The target is an F-box domain-containing protein from Caenorhabditis, possibly a single domain of it. The binding site spans several β-strands and their neighbouring loops, mixing aromatic side chains with polar and charged ones.

Target sequence: MSDSNSFPFLKLPFLIIQNVVHHMSCTEITELSLCSRRSKRIVQSVRCPEPAYIKIYLHRKNMSIYIMNKDRAQCSFWTVAMRRENDPFKYRVYTIGGVDVRIAKIHECGFQIEAVENPEKPMKLVVDHLKDVFKLPLEVVLMPDKIKDFLRFIPIFPVCKTLLLNGAEAITKEELQYIKDNVVVEYLFDCSIPIN

The binder is a 118-residue nanobody, with this starting sequence: ELQLVESGGGLVQAGGSLTVSCAASGFTSSDVFMHWSRQAPGKERELVATIMEFGQTPYADTVKGRFTISRDNAKNTLYLQMNSLKPEDTAMYYCARSDFGGYYPLYWGQGTQVTVSG

The two are predicted to dock like this:
């Protein structure tokens, strides 16, 4: 923006900006954060009081990102869908981390990421964005059963507060060691999966 | 053999209540998003309610506060409790599931008819 055409919101005292953003829902803050780098910086400067953590669920049939409050209720949710014919949702293109991601608003509080081949790639971009905006700890549930090359999802959460690793099919010692080497778990690593 | 079998539809007076159910087989319903959708005559299908893996239940605005989606994991059965029914709720109600994390239903049952009179 030029000096003569500056966005008036940015000229407001910080307490006014904080008050405006403070009254926005988690979904509205998310939408504003996706509009531009400037909008992202504005929302990053103000703490959003309701969200308490981000929860990530990785399962062969369902991959989701939740913004959760301290009462374990979701403030917003994100789903991942593989591209398909006749998808009824209206996708828009957002640039996140220099990469175009197709996102639809599927519910008042819900978003859907469209993936072509590799759901882990746009998921990582969105998780990184949400961490930058909300500055929340991650809680991760990983159920690797029948996920081909499941270690490709590890870069989504290089640091997390909790990791629950659960499933019926065993992982190898090498796979477990890779997780331990590449994920910093700050509070609780709950490994309920058989190890070969 | 994946199957979704709805039941419990019928005729009900406006202001009344009805519960429809969906018996799922060939998969574990708690592993996926499960949905209820409906299609009124001459209208497009409308997603009514979803139950997600951590117990959250998003609803369409047209049914919020009147309908409740739930799941009995031991019976692998999905429910829709419909209260304060209106003639506009008359539709074929379908149980559905998403595959691979999508919010968009991919697998459907045969449906159960709900007719609200008055």
């Amino acid at each position: 923006m030029s000096d003569s055409n500056s966005f008036p919101f940015l000229k407001l005292p910080f307490l006014i900006i904080q008050n405006v953003v403070h009254h926005m829902s988690c979904t509205e803050i998310t939408e504003l954060s996706l509009c531009s780098r400037r909008s992202k910086r504005i929302v990053q400067s103000v703490r959003c009081p309701e969200p308490a953590y981000i929860k990530i669920y990785l399962h062969r049939k369902n991959m989701s990102i939740y913004i959760m409050n301290k009462d374990r209720a979701q403030c917003s949710f994100w789903t991942v869908a593989m591209r398909r014919e006749n998808d009824p949702f209206k996708y828009r293109v957002y640039t996140i981390g220099g990469v175009d991601v197709r996102i639809a608003k599927i519910h008042e509080c819900g978003f859907q990421i469209e993936a072509v081949e590799n759901p882990e790639k746009p998921m990582k971009l969105v998780v990184d964005h949400l961490k930058d905006v909300f500055k929340l700890p991650l809680e991760v549930v990983l159920m690797p059963d029948k996920i081909k090359d499941f270690l490709r999802f590890i870069p989504i959460f290089p640091v997390c507060k909790t990791l629950l690793l659960n499933g019926a099919e065993a992982i190898t010692k090498e796979e477990l060691q890779y997780i331990k080497d590449n994920v910093v778990v700050e509070y609780l690593f709950d490994c309920s999966i058989p190890i070969n | 053999e994946l199957q979704l079998v709805e039941s419990g539809g019928g005729l009900v007076q406006a202001g009344g209540s009805l519960t429809v159910s969906c018996a799922a087989s060939g998969f574990t319903s708690s592993d996926v998003f499960m949905h209820w959708s409906r299609q009124a005559p001459g209208k497009e299908r409308e997603l009514v309610a979803t139950i997600m893996e951590f117990g959250q239940t998003p609803y369409a605005d047209t049914v919020k506060g009147r309908f409740t989606i739930s799941r009995d994991n031991a019976k692998n059965t999905l429910y829709l409790q419909m209260n304060s029914l209106k003639p506009e709720d008359t539709a074929m109600y379908y149980c559905a599931r998403s595959d691979f994390g999508g919010y968009y239903p991919l697998y459907w049952g045969q449906g159960t008819q709900v007719t609200v009179s008055g």

All structures and binding outcomes here are computed predictions, not laboratory measurements. Numbering runs sequentially along each chain rather than following an antibody scheme. Each candidate makes substitutions in the working design, the best binder so far, and is compared with it.

## Candidate 1: p.Phe54Pro/p.Phe100Asn

Phe54, in the binder's CDR2 loop, rests against target Lys55, Tyr57 and Tyr66. Phe100, in CDR3, contacts target Arg60, Lys61, Met63, Met82 and Pro119, and shares a backbone hydrogen bond with Lys61. With both substitutions, the candidate is predicted to outperform the start, and it becomes the working design.

Pro54 only grazes target Tyr57, while Asn100 hydrogen-bonds to the backbone of target Met82. Binder Glu53 trades its hydrogen bonds for a salt bridge with target Lys55. Smaller side chains may let the loops settle more comfortably, but neither substitution can be credited alone.

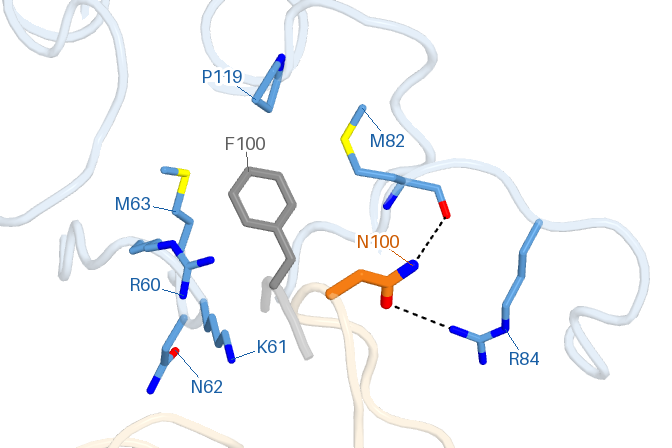
The p.Phe100Asn substitution, with the old side chain gray, the new one orange, and target residues including Arg60, Lys61 and Met82 blue. The close-ups each come from a single predicted structure, whose polar contacts are dashed; only those that persist from model to model count as bonds in the text.

## Candidate 2: p.Tyr103Trp

Tyr103 in CDR3 lies against target Phe77, Phe89 and Ile106, and its backbone hydrogen-bonds to target Gln112. Introduced into the working design, tryptophan produces no net change in predicted binding, so tyrosine stays.

Trp103 keeps the same contacts. This hydrophobic patch apparently accepts a larger aromatic ring without rewarding it.

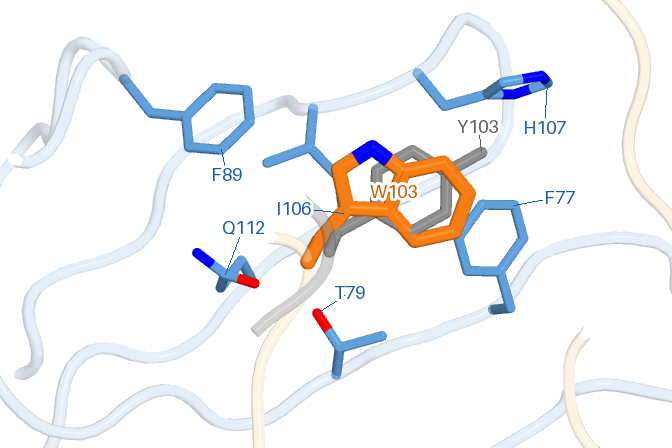
The p.Tyr103Trp substitution beside target Phe77, Phe89, Ile106 and Gln112.

## Candidate 3: p.Asp31Leu/p.Glu53Val

Asp31 in CDR1 contacts target His59. Glu53 in CDR2 pairs with target Lys55 and leans on Tyr57 and Tyr66. The predicted consequence for complex formation is a large loss, and both substitutions are dropped.

The binder can no longer be placed reliably, leaving no new contacts to interpret. Replacing two acids with hydrophobic residues plausibly suits this lysine- and arginine-bearing surface poorly.

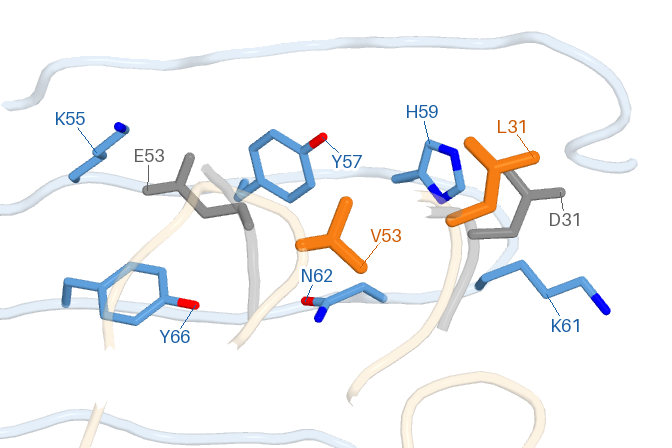
The p.Asp31Leu/p.Glu53Val substitutions with target Lys55, Tyr57, His59 and Tyr66.

## Candidate 4: p.Glu53Val

Binder Glu53, with its salt bridge and tyrosine contacts, now changes alone. Under this substitution, the interface is predicted to become weaker, so glutamate stays.

Val53 touches target Tyr57 and Asn62 but cannot form a salt bridge, and its short, nonpolar side chain probably explains the loss. The decline is milder than in candidate 3, suggesting that p.Asp31Leu adds harm, at least alongside valine.

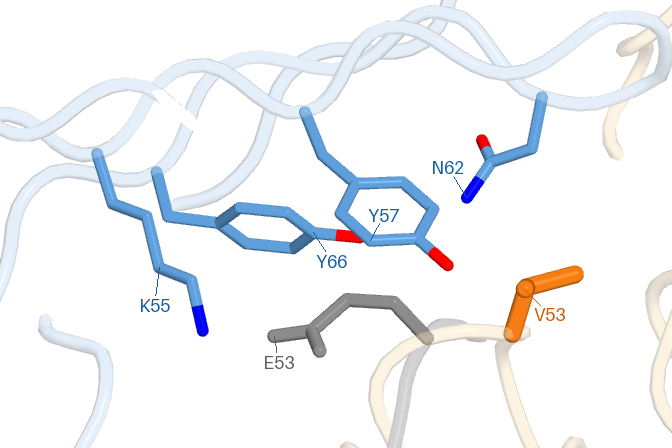
The p.Glu53Val substitution near target Lys55, Tyr57, Asn62 and Tyr66.

## Candidate 5: p.Gly102Ser

Gly102 in CDR3 makes only faint contact with target Val80, Ala81 and Gln112. The serine mutant is expected to bind more avidly than the working design, and takes its place.

Ser102 brushes target Ala81, Arg84, Phe89 and Gln112, while binder Glu53 loses its salt bridge. These contacts do not explain the gain. One possibility is that serine, having less backbone freedom than glycine, steadies the loop.

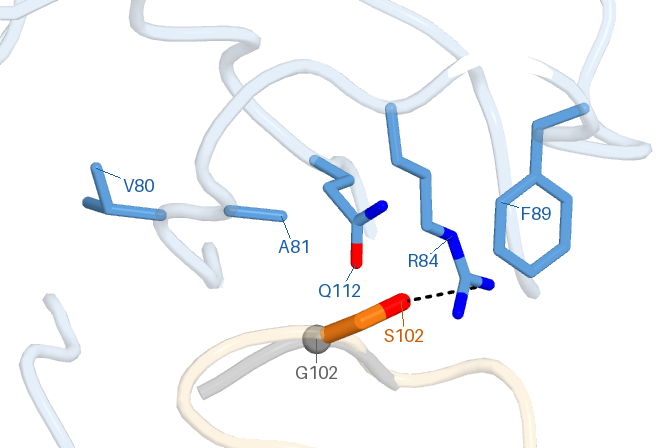
The p.Gly102Ser substitution among target Val80, Ala81, Arg84, Phe89 and Gln112.

## Candidate 6: p.Tyr104Trp

Tyr104 in CDR3 sits against the target loop residues Pro88 and Phe89. If tryptophan replaces it, the candidate is predicted to match the working design, which stays unchanged.

Trp104 preserves both contacts and adds a backbone hydrogen bond to target Arg84. Either ring seems to cover this surface adequately.

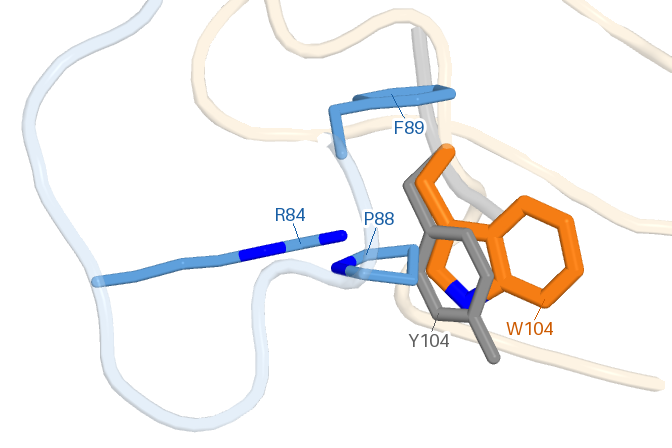
The p.Tyr104Trp substitution beside target Arg84, Pro88 and Phe89.

## Candidate 7: p.Tyr104Asn

The same binder tyrosine, resting on target Pro88 and Phe89, now becomes a small amide. In the working design, this produces a loss in predicted binding and is not kept.

Asn104 hydrogen-bonds to target Asp87 and Gln112 and still meets Phe89, but gives up Pro88. Polar groups must shed water to pair up, so the new bonds probably repay less than the ring's packing does.

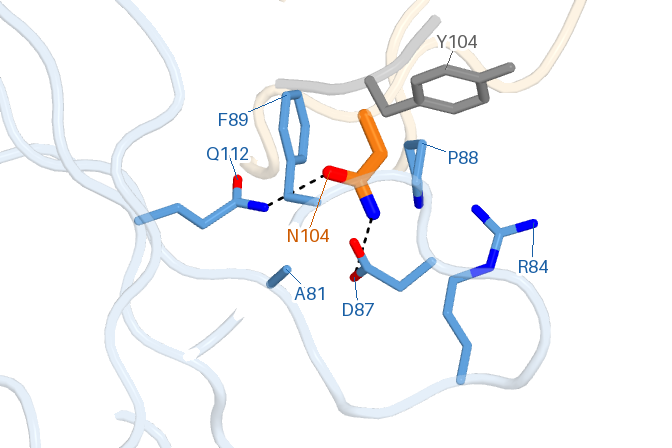
The p.Tyr104Asn substitution with target Asp87, Pro88, Phe89 and Gln112.

## Candidate 8: p.Tyr103Val

Valine replaces the binder ring that covers target Phe77, Phe89 and Ile106. The computed result is a large loss of binding, so Tyr103 remains.

No trustworthy arrangement of the complex emerges. Valine is hydrophobic but likely too short to span a patch that tyrosine and tryptophan both reach.

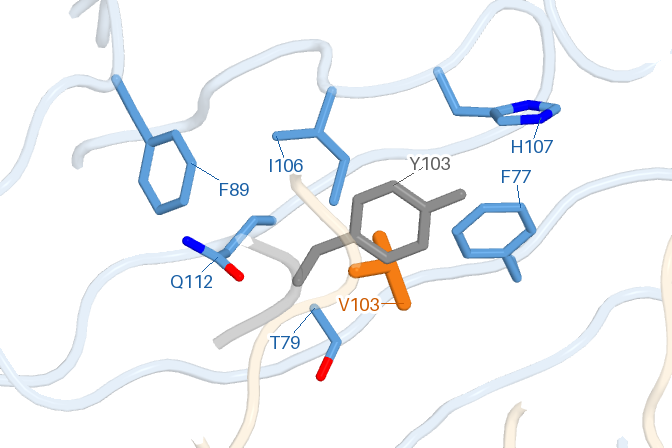
The p.Tyr103Val substitution with target Phe77, Phe89 and Ile106.

## Candidate 9: p.Ser102Met

Binder Ser102 lightly touches target Ala81, Arg84, Phe89 and Gln112. With methionine there, the modelled interface becomes much weaker, and serine is retained.

Met102 presses against target Ala81, Arg84 and Asp87, while binder Val32 loses contact with target Lys61. A long side chain beside this charged target loop may disturb how the binder sits.

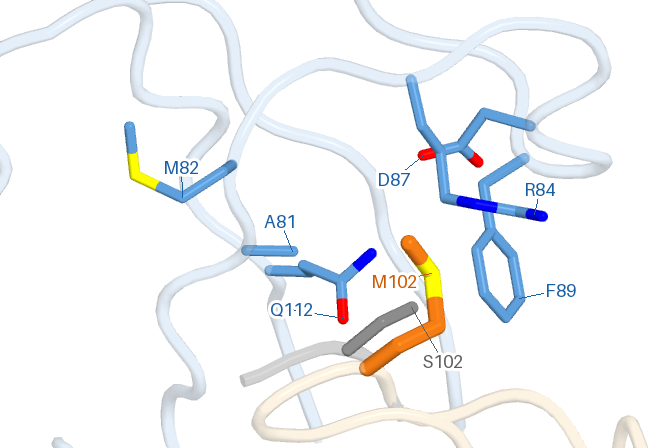
The p.Ser102Met substitution near target Ala81, Arg84 and Asp87.

## Candidate 10: p.Val32Tyr

Val32 in CDR1 lies against target Lys61. The tyrosine mutant is predicted to bind more avidly, and it becomes the working design.

Tyr32 itself only skims target Asn62. However, binder Asp31 shifts from target His59 to Arg60 and gains a backbone hydrogen bond to Asn62, while binder Glu53 now hydrogen-bonds to His59. The benefit may therefore be indirect, arising from repositioned neighbours.

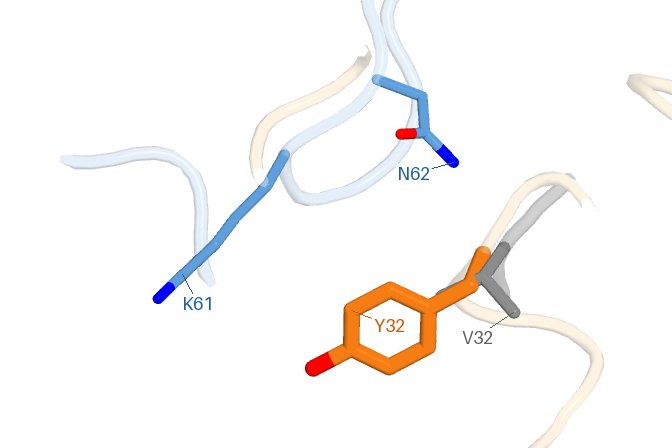
The p.Val32Tyr substitution beside target Lys61 and Asn62.

## Candidate 11: p.Phe33Asn/p.Gln56Phe

Phe33 in CDR1 contacts target Asn62 and Thr79, and Gln56 in CDR2 contacts target Tyr66 and Met68. If both change, the working design remains by far the better predicted binder.

Asn33 scarcely reaches the old partners, while Phe56 meets target Tyr66, Gln74 and Phe77. Lost packing at binder position 33, extra bulk at 56, or both could be responsible.

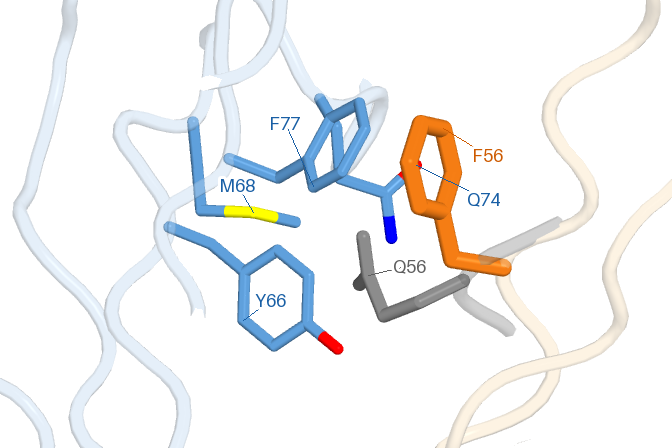
The p.Gln56Phe substitution among target Tyr66, Met68, Gln74 and Phe77.

## Candidate 12: p.Ser102Tyr

Binder Ser102 now just brushes target Ala81 and Gln112. Introducing tyrosine produces a predicted loss in binding, so serine stays.

Tyr102 contacts target Ala81, Arg84, Asp87, Phe89 and Gln112, and hydrogen-bonds to Asp87. Accommodating the ring may cost more than these contacts return. Size cannot be the whole explanation, since the smaller methionine suffers a larger drop, albeit in an earlier working design.

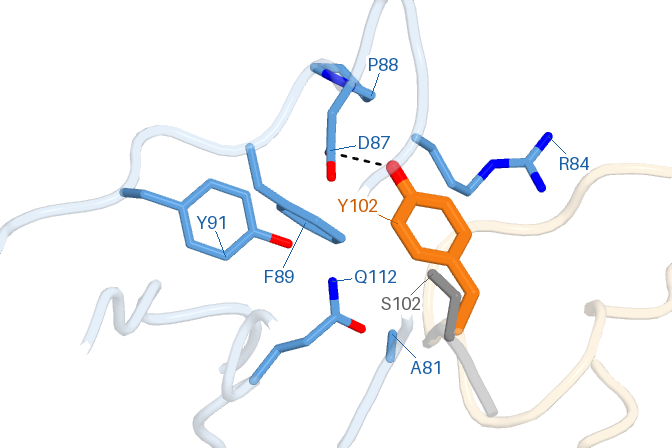
The p.Ser102Tyr substitution with target Ala81, Arg84, Asp87 and Phe89.

## Candidate 13: p.Phe33His/p.Gln56Trp

Binder Phe33, on target Asn62 and Thr79, again changes together with binder Gln56, on target Tyr66 and Met68. The predicted effect on complex formation is a large loss, and neither substitution is carried forward.

His33 retains both partners, while Trp56 touches target Tyr66 and Gln74. Binder Glu53 loses its hydrogen bond to target His59. Both paired candidates put a bulky ring at binder position 56, but both also remove Phe33, so the cause remains unresolved.

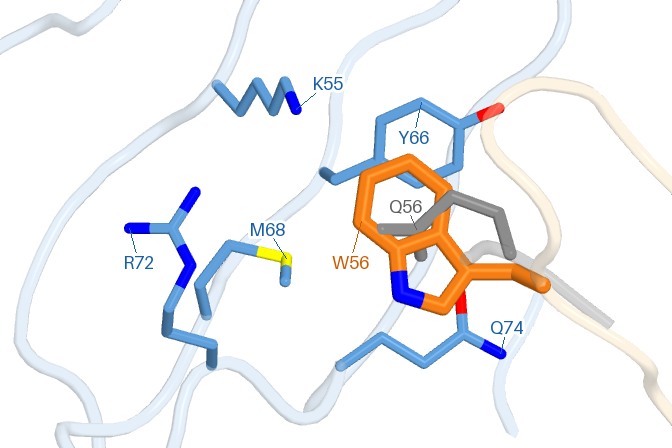
The p.Gln56Trp substitution near target Tyr66, Met68 and Gln74.

## Candidate 14: p.Tyr103Phe

This substitution removes the hydroxyl from the binder ring lying on target Phe77, Phe89 and Ile106. The modelled interface becomes neither stronger nor weaker, so tyrosine is kept.

Phe103 preserves that packing and the backbone bond to target Gln112. It also reaches target His107, which binder Pro58 and Tyr59 release. The ring, rather than the hydroxyl, appears to matter.

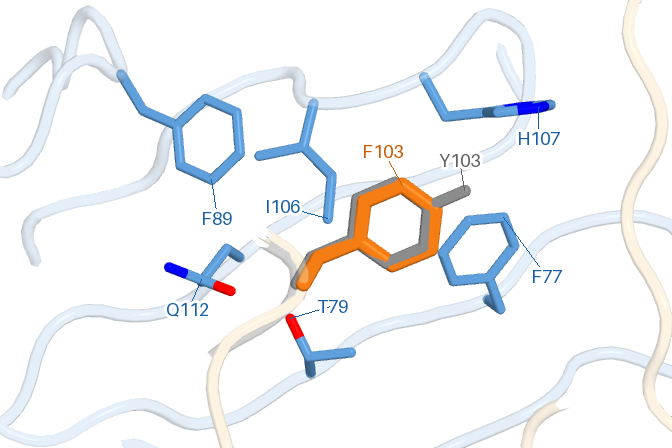
The p.Tyr103Phe substitution beside target Phe77, Phe89, Ile106 and His107.

## Candidate 15: p.Tyr59Leu/p.Ser102Gln

Tyr59 in CDR2 makes a backbone hydrogen bond to target His107, and binder Ser102 grazes target Ala81 and Gln112. The double mutant is expected to bind less avidly than the working design and is set aside.

Leu59 keeps the backbone bond, and Gln102 leans on target Arg84. The loss fits the other enlargements of Ser102, although a contribution from leucine cannot be excluded.

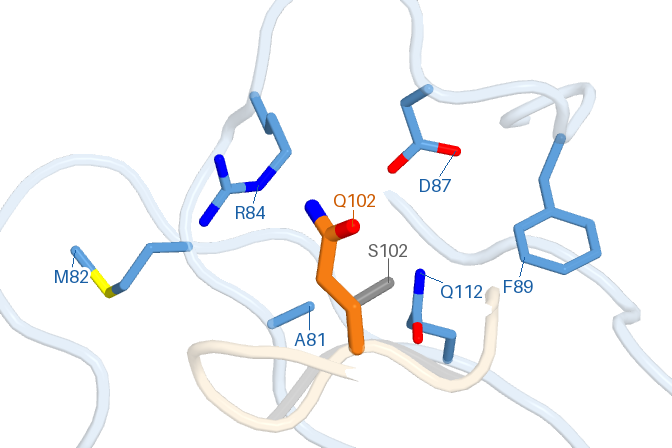
The p.Ser102Gln substitution near target Ala81, Arg84 and Gln112.

## What the target favors

The best design overall is candidate 10, carrying p.Val32Tyr/p.Phe54Pro/p.Phe100Asn/p.Gly102Ser. It is predicted to bind far better than the start, through a confidently modelled interface.

Its sequence: ELQLVESGGGLVQAGGSLTVSCAASGFTSSDYFMHWSRQAPGKERELVATIMEPGQTPYADTVKGRFTISRDNAKNTLYLQMNSLKPEDTAMYYCARSDNGSYYPLYWGQGTQVTVSG

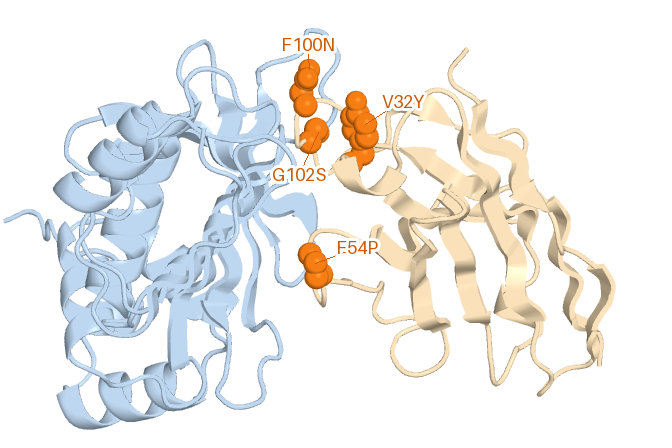
The whole final complex, with the target pale blue, the binder pale orange, and side chains that differ from the start as orange spheres.

The predictions favor aromatic rings at binder positions 103 and 104, covering target Phe77, Pro88, Phe89 and Ile106. Tyrosine or tryptophan serves at either, as does phenylalanine at 103. They also favor keeping the binder's acids: Asp31 forms salt bridges with target Arg60 and Lys146, and Glu53 hydrogen-bonds to target His59. Binder Phe33, Met52, Gln56 and Pro58 supply packing across the strands, though none is tested alone. Serine is preferred at 102, tyrosine at 32, and Pro54 with Asn100 as a pair, despite their modest direct contacts.

The predictions disfavor small replacements for the rings at 103 and 104, valine at 53 (especially with leucine at 31), long or bulky side chains at 102, and replacing Phe33 while making position 56 aromatic. At this site, extra contacts alone do not ensure better predicted binding.